How does a protein grip a surface that mixes acids, bases and greasy side chains within a few helical turns? Charges need opposite partners, nonpolar patches need cover, and both must be served from one position. That is the problem an antibody Fv faces on our target, a TetR family transcriptional regulator from Streptomyces. Every structure and binding effect here is predicted by computation, and none is measured.

The target sequence is: MSPQTGFRETQRRRTRRALLDAALSEMTERSLGSLGLREVTRAAGVAPTAFYRHFRGMDELGTVLVEEALASLDDTVRDVLATTGDAGRRGDAVVQLVAELVRSRPAHVRFLVRERHGGVPAVREAIAGQLDRLAEETAVALGADPVSAGWDAADVTMLSRLLVDHMFMTASAFLAASLRGEDWSAATRTARAQLRLIHLGRAHWPG

The starting antibody is: VH: QVQLVQSGAEVKKPGASVKVSCKASGYTYTSDDINWVRQAPGQGLEWMGLIYPDNGSTNYAQKLQGRVTMTTDTSTSTAYMELRSLRSDDTAVYYCARRNPLGFFKYWGQGTLVTVSS VL: DIQMTQSPSSLSASVGDRVTITCKASQNIDERLGWYQQKPGKAPKRLIYSAEFLLSGVPSRFSGSGSGTEFTLTISNLQPEDFATYYCQQYLKPPFTFGQGTKLEIK

Co-folded model of the target and the binder:
Amino acid sequence: MSPQTGFRETQRRRTRRALLDAALSEMTERSLGSLGLREVTRAAGVAPTAFYRHFRGMDELGTVLVEEALASLDDTVRDVLATTGDAGRRGDAVVQLVAELVRSRPAHVRFLVRERHGGVPAVREAIAGQLDRLAEETAVALGADPVSAGWDAADVTMLSRLLVDHMFMTASAFLAASLRGEDWSAATRTARAQLRLIHLGRAHWPG
Amino acid sequence: QVQLVQSGAEVKKPGASVKVSCKASGYTYTSDDINWVRQAPGQGLEWMGLIYPDNGSTNYAQKLQGRVTMTTDTSTSTAYMELRSLRSDDTAVYYCARRNPLGFFKYWGQGTLVTVSS
Amino acid sequence: DIQMTQSPSSLSASVGDRVTITCKASQNIDERLGWYQQKPGKAPKRLIYSAEFLLSGVPSRFSGSGSGTEFTLTISNLQPEDFATYYCQQYLKPPFTFGQGTKLEIK
Repeated sequence: MSPQTGFRETQRRRTRRALLDAALSEMTERSLGSLGLREVTRAAGVAPTAFYRHFRGMDELGTVLVEEALASLDDTVRDVLATTGDAGRRGDAVVQLVAELVRSRPAHVRFLVRERHGGVPAVREAIAGQLDRLAEETAVALGADPVSAGWDAADVTMLSRLLVDHMFMTASAFLAASLRGEDWSAATRTARAQLRLIHLGRAHWPG
Repeated sequence: QVQLVQSGAEVKKPGASVKVSCKASGYTYTSDDINWVRQAPGQGLEWMGLIYPDNGSTNYAQKLQGRVTMTTDTSTSTAYMELRSLRSDDTAVYYCARRNPLGFFKYWGQGTLVTVSS
Repeated sequence: DIQMTQSPSSLSASVGDRVTITCKASQNIDERLGWYQQKPGKAPKRLIYSAEFLLSGVPSRFSGSGSGTEFTLTISNLQPEDFATYYCQQYLKPPFTFGQGTKLEIK
């Protein structure tokens, strides 16, 4: 590849990154549905026409942000699910993962929490699809656990989706506590207790 | 599979500068901070500094402030560490490392030996 | 800056032994402590995050505990592959400082 071609590719990636970062920054207090293309391009320091080289519209930009927010989690989720010890320790590790995600990626987590049930259908569907993928990974790990030996596939799927929903609920609780100026100790205790309750039920399922 | 591949070994004279590169492969988004850690022969690990690729913010170890510059090129997924005014006690293996969402240094480069000799 | 102090600096043990390595932080770091294993000529390998949680592929004979300022790494039933240098590291806030290391040698 020639130096000129390499330079153009590098500039394209920088502009695309700038647009994504600007959109996240502009959504600190606003939903994606209320945010216009011109606001994003102004914040990114690029012309409105440059936007269309990268995205067909704000809906597509939003779906790329969903993919970005969730793309690097598969390996980390496997680490947490493979955490050795009893279910109490695994539950604590799940809550710690959520806490670290909110701490390290607050803009992405806030975007996911807000837009999961927001007004932009393409983004809602993208989030749901990615959470389905995460639930499938979780189901594979749960199905390999001796505690779940003999569960039918539908019940493993149900539990996996419950756990993914619990992660989202916990992330939302941490964000809400931060908005109130509170530490996360009460939300953490609640999230851990909920996972313990689920594990106690899991040990006796189905009956 | 995430890999961090660093540039090759370097031999420098006192007073020179060195610039070590660290390229990520198998990883398409790099909002996590990039850290540099060095290890002198027979010694422990010493944190040198970090850079946040999102905004280019840096935080350097106080003893290196003024001699070190860390940069990134997010379009090529490459981080750089430049250490200036080299001294013989800067002889070390230099590692790049990235934190994962859990906060620990999960991904480490293979290390780059920098030898500073008269 | 948060200082991390490991003890002992070196330790001799036999295969099958149980050993304990301690790490003390100069300030409260909650559970934001990691443990790393390093073999000669290799980059450090992560073992434990959040003081107590073992990463995938780490044998269950490794365990971590502690919070606040005092932390321990325990290795039970030592195996030949466990002879290495071990580091603790705080990751609450920069600078992300390491302990000076504990060299575990075969007796």

Numbering runs sequentially along each chain, without an antibody numbering scheme. Antibody residues carry VH or VL, and all others belong to the target.

At the start, VH Lys106 pairs with Asp75 and Asp79, and VH Leu102 lies against Thr76 and Leu97. VL Arg32 pairs with Glu100, VL Glu52 pairs with Arg89, and VL Phe53 rests beside that arginine. A script chooses the edits, and we compare each result with the working design, the best one so far.

## Design 1: VH P53F

With VH P53F, the design comes out behind in the prediction. The proline, in CDR-H2, has no stable contact with the target, and the phenylalanine variant cannot be placed with confidence. Contacts therefore offer no explanation, and we keep the proline.

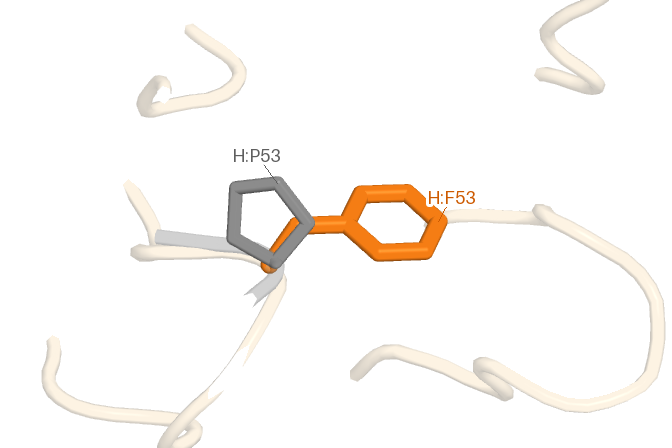
VH P53F is shown with the old side chain gray and the new one orange, while target residues, blue in these close-ups, are too distant to appear. Here and below, any dashes link polar atoms that lie close in one sampled model; only those that persist from model to model count as bonds in the text.

## Design 2: VH L102K

VH L102K also falls behind. The leucine in CDR-H3 covers Thr76 and Leu97, whereas lysine leaves the binding position uncertain. Burying a charge against a largely nonpolar patch is costly, which is the likely trouble. Leucine stays.

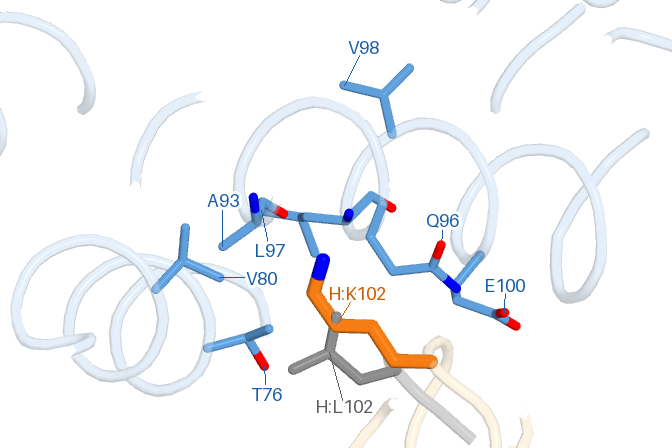
VH L102K is laid onto the earlier design's pose, among target residues including Thr76, Leu97 and Glu100.

## Design 3: VL L54F

The prediction is about level for VL L54F. Either side chain at this CDR-L2 position only grazes Thr83 and Thr84. Elsewhere, small changes include a new hydrogen bond from VL Ser50 to Gln96 and looser contact between VL Arg32 and Arg103. The ring finds nothing new to hold, and we leave the edit aside.

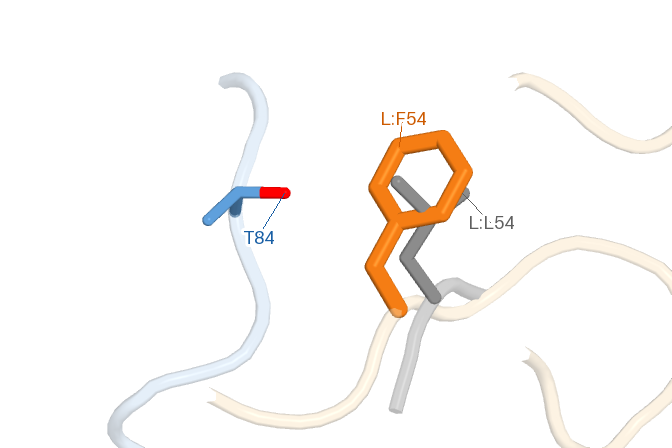
VL L54F is shown beside Thr84.

## Design 4: VL S50Q

VL S50Q puts the design behind. The small serine in CDR-L2 just brushes Gln96, and with glutamine no reliable arrangement emerges. The longer side chain may lack room, though we have no trustworthy contacts to check. The working design is still our starting antibody.

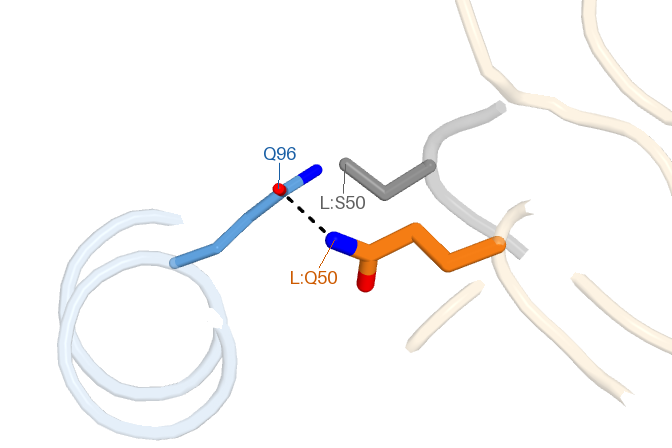
VL S50Q is shown next to Gln96.

## Design 5: VL Y91W

VL Y91W comes out ahead in the prediction. The tyrosine in CDR-L3 makes no lasting contact, but tryptophan reaches Glu100. Its larger ring system plausibly covers the nonpolar stem of that glutamate. Meanwhile, VL Glu31 gains a salt bridge with Arg103 and VL Ser56 settles against Ala82. This becomes the working design.

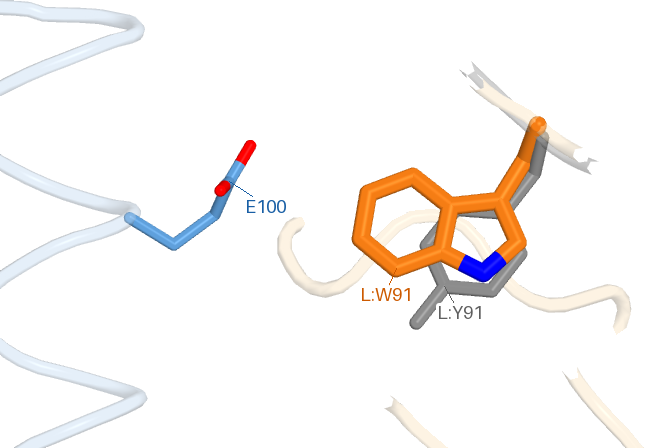
VL Y91W is shown near Glu100, with the old binder laid onto the new pose.

## Design 6: VH D32Y

With VH D32Y, we move ahead in the prediction. This CDR-H1 aspartate pairs with Arg105 in the starting model, but has no consistent partner in the working design. Tyrosine lies against Ser72 and hydrogen-bonds to its backbone. VH Arg98 also gains a salt bridge with Asp75, so removing a negative charge near that acid may contribute. We carry the tyrosine forward.

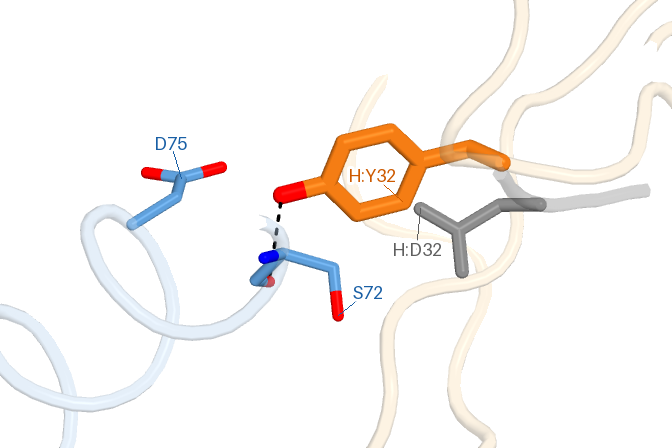
VH D32Y is shown with Ser72 and Asp75.

## Design 7: VH P101F

VH P101F comes out far ahead in the prediction. Proline at this CDR-H3 position touches Leu73 and Thr76. Phenylalanine keeps both, extends to Leu97, Glu100, Leu101 and Arg105, and adds a backbone hydrogen bond to Thr76. The ring appears to fill a leucine-lined hollow that proline only begins to cover.

Around it, VH Phe104 and VL Arg46 engage Asp79, the latter through a salt bridge. VH Asp54 loses its pairing with Arg17, and VL Ser50 slips off Gln96, but the gains evidently outweigh this. The working design now carries VL Y91W, VH D32Y and VH P101F.

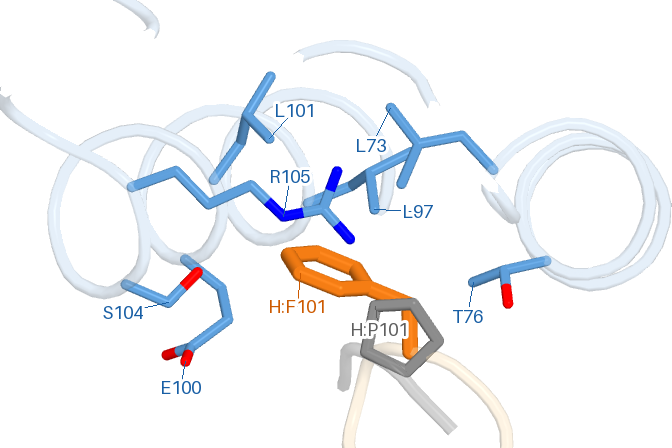
VH P101F is shown among target residues including Leu73, Thr76, Leu97, Leu101 and Arg105.

## Design 8: VH N100T

VH N100T makes no clear difference to the prediction. The asparagine in CDR-H3 skims Asp75, Thr76 and Asp79, and threonine skims just Asp75 and Thr76. Contacts from VH Phe104 to Asp79 and from VL Val58 to Thr84 drop out without evident cost. Neither small polar residue seems to bear much load, and asparagine stays.

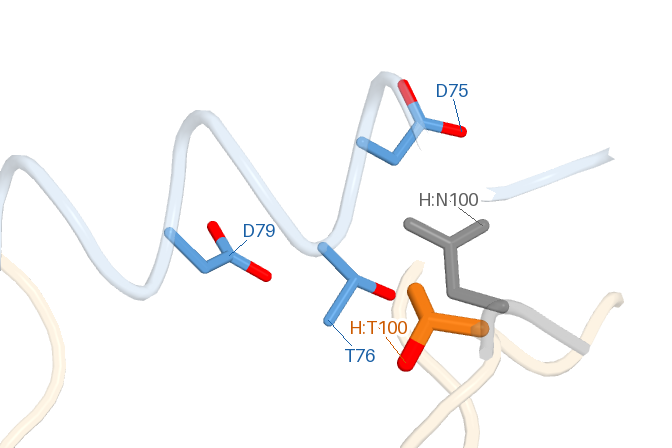
VH N100T is shown near Asp75, Thr76 and Asp79.

## Design 9: VH S31N

For VH S31N, the predicted result is a draw. Serine and asparagine at this CDR-H1 position both make a backbone hydrogen bond to Ser72. A bond of that kind can survive a change of side chain, which probably explains the tie. We retain serine.

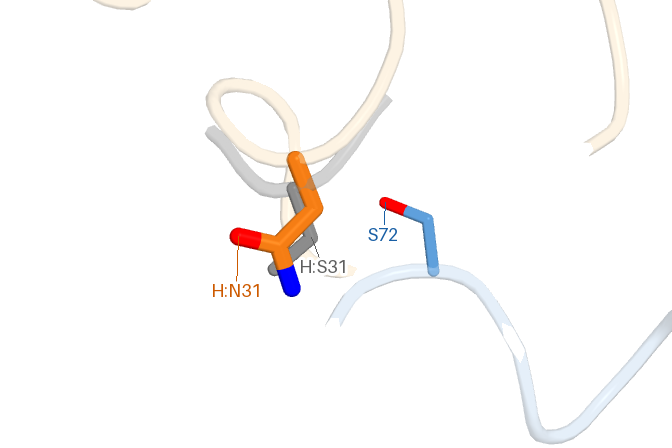
VH S31N is shown beside Ser72.

## Design 10: VH N55D

VH N55D leaves the prediction about where it is. The asparagine in CDR-H2 lies at the fringe of Thr10, Arg13 and Arg14. Aspartate rests against Arg13 but forms no salt bridge, so placing an acid near arginines is apparently not enough. The edit is not kept.

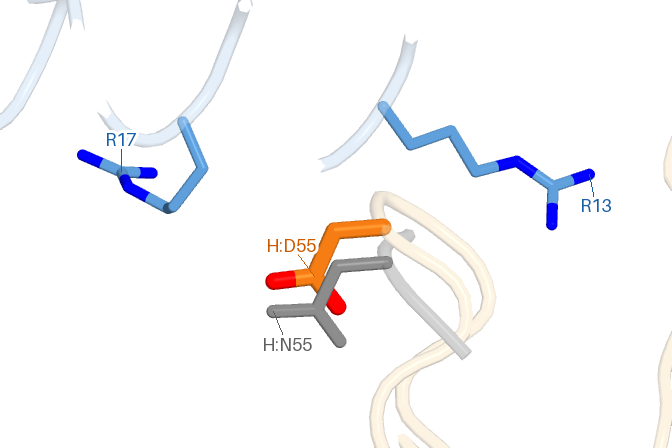
VH N55D is shown with Arg13 and Arg17.

## Design 11: VL F53M

The VL F53M design lands behind in the prediction. In CDR-L2, phenylalanine spans Thr83, Arg89, Asp92, Ala93 and Gln96, while methionine holds all but Gln96. The salt bridges from VL Glu31 to Arg103 and from VL Arg46 to Asp79 also disappear. A broad, rigid ring may steady this face better than a flexible chain, so phenylalanine remains.

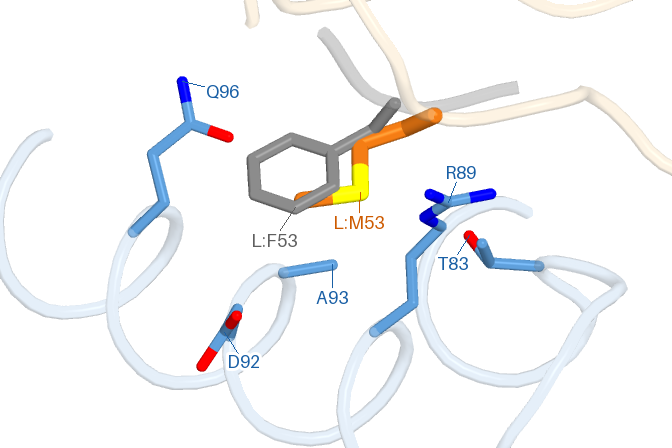
VL F53M is shown with Thr83, Arg89, Asp92, Ala93 and Gln96.

## Design 12: VH F101M

VH F101M comes out behind. Methionine preserves the contacts with Leu73, Thr76 and Leu101 and the backbone hydrogen bond, but gives up Leu97, Glu100 and Arg105. VH Phe104 also leaves Asp79. Proline, methionine and phenylalanine are all nonpolar, so the ring's advantage probably lies in its size and shape. We keep it.

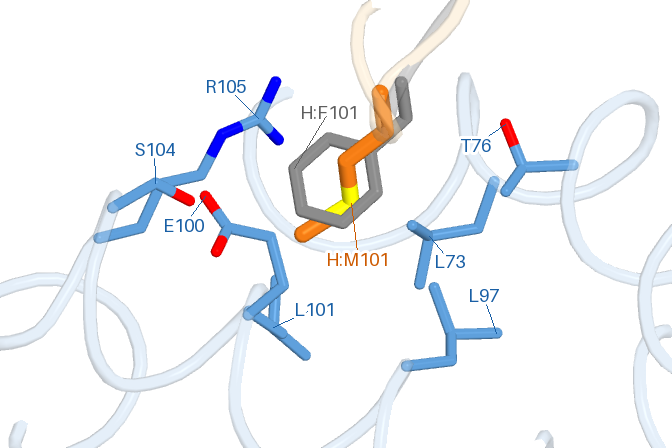
VH F101M is shown among target residues including Leu73, Leu97, Glu100, Leu101 and Arg105.

## Design 13: VH N55Y

With VH N55Y, the prediction hardly moves. Tyrosine trades the asparagine's faint contacts with Thr10, Arg13 and Arg14 for a place against Arg17. Since neither an acid nor an aromatic helps here, this edge of CDR-H2 seems to contribute little. The working design is unchanged.

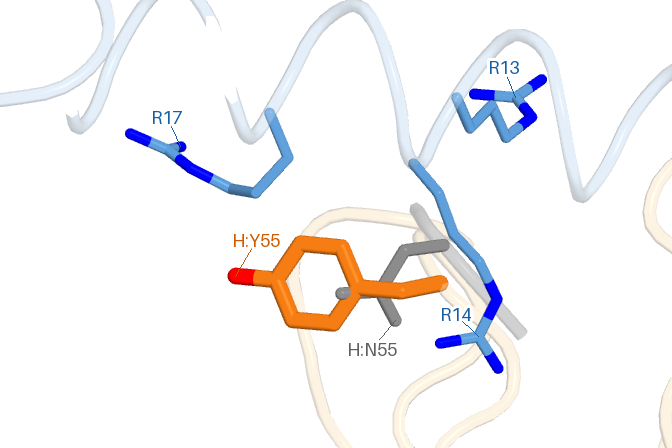
VH N55Y is shown near Arg13, Arg14 and Arg17.

## Design 14: VL L54F

VL L54F, now made in the current working design, comes out far behind in the prediction. By this point the leucine nestles against Thr84, and their backbones share a hydrogen bond. Phenylalanine keeps that bond but loses the close fit. VL Leu55 loses its own backbone bond to Thr84, while VH Phe104 and VH Tyr107 loosen against Asp79 and Asp75. A new bond from VL Ser50 to Gln96 does not compensate.

Why is the same edit harmless in design 3? There the position hardly meets the target, so extra bulk may matter only once the loop sits close. Leucine stays.

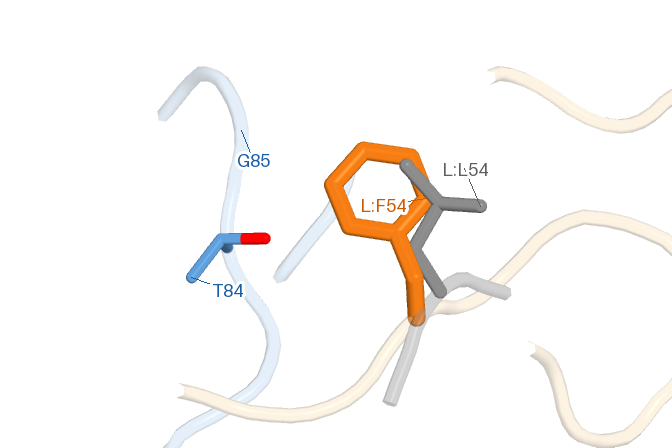
VL L54F is shown beside Thr84 and Gly85.

## Design 15: VH P53F

Repeating VH P53F on the current working design gives a predicted tie. Both side chains merely brush Arg13. VH Tyr29 gains contact with Ala71 and Ser72, and VH Asn100 hydrogen-bonds to Asp79, while VH Phe104 leaves it. The setback of design 1 does not recur, perhaps because the rest of the interface is now better anchored. With no benefit in either setting, we keep proline.

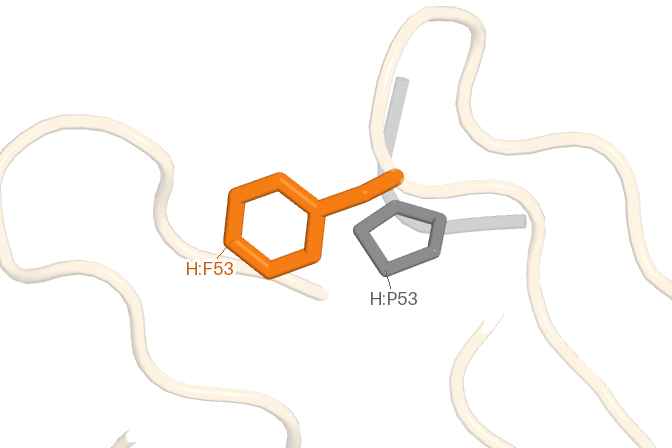
VH P53F is shown with no target residue close enough to draw.

## Design 16: VH K106E

VH K106E leaves the design far behind in the prediction. The CDR-H3 lysine forms salt bridges with Asp75 and Asp79, and glutamate replaces them with a negative charge close to Asp79. VH Tyr107 also loses its hydrogen bond to Asp75, and VL Glu31 its pairing with Arg103. New contacts from VH Thr74 to Arg13 and from VH Asn100 to Thr76 do not make up for this. Turning attraction into repulsion is the likely cause, and lysine stays.

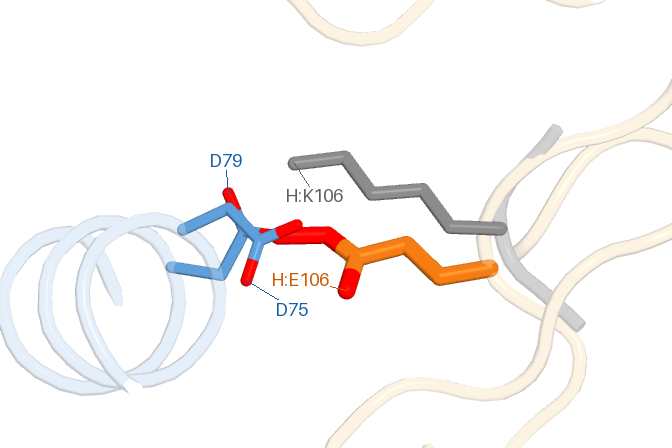
VH K106E is shown with Asp75 and Asp79.

## What the target wants

The best overall is design 7, which combines VL Y91W, VH D32Y and VH P101F. It comes out far ahead of the start in the prediction, with a confidently modelled interface.

Its sequence is: VH: QVQLVQSGAEVKKPGASVKVSCKASGYTYTSYDINWVRQAPGQGLEWMGLIYPDNGSTNYAQKLQGRVTMTTDTSTSTAYMELRSLRSDDTAVYYCARRNFLGFFKYWGQGTLVTVSS VL: DIQMTQSPSSLSASVGDRVTITCKASQNIDERLGWYQQKPGKAPKRLIYSAEFLLSGVPSRFSGSGSGTEFTLTISNLQPEDFATYYCQQWLKPPFTFGQGTKLEIK

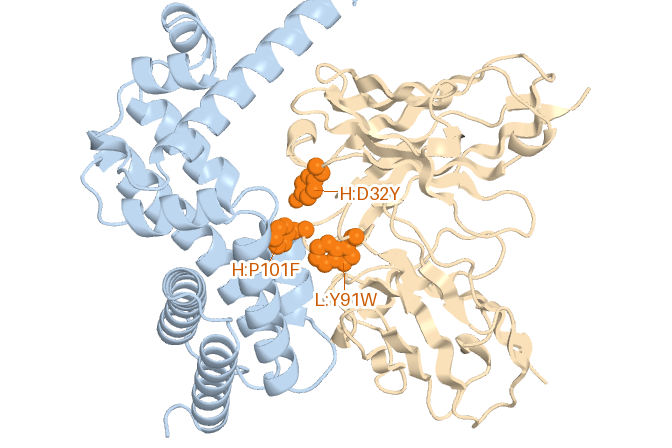
The final complex shows the target in pale blue and the binder in pale orange, with side chains that differ from the start as orange spheres.

The predictions favor a nonpolar centre in CDR-H3, with an aromatic ring at VH 101 against Leu73, Leu97 and Leu101, and leucine beside it at VH 102. They favor positive charge facing Asp75 and Asp79, supplied by VH Lys106 along with VH Arg98 and VL Arg46. Around these, they prefer tyrosine at VH 32 against Ser72, tryptophan at VL 91 against Glu100, and phenylalanine at VL 53 across the surface from Thr83 to Gln96. Leucine at VL 54 suits the close backbone pairing with Thr84.

Edits at VH 31, VH 55 and VH 100 make little predicted difference. What the predictions advise against is an acid at VH 106, lysine at VH 102, methionine in place of the rings at VH 101 or VL 53, glutamine at VL 50, and phenylalanine at VL 54 once that loop lies against the target.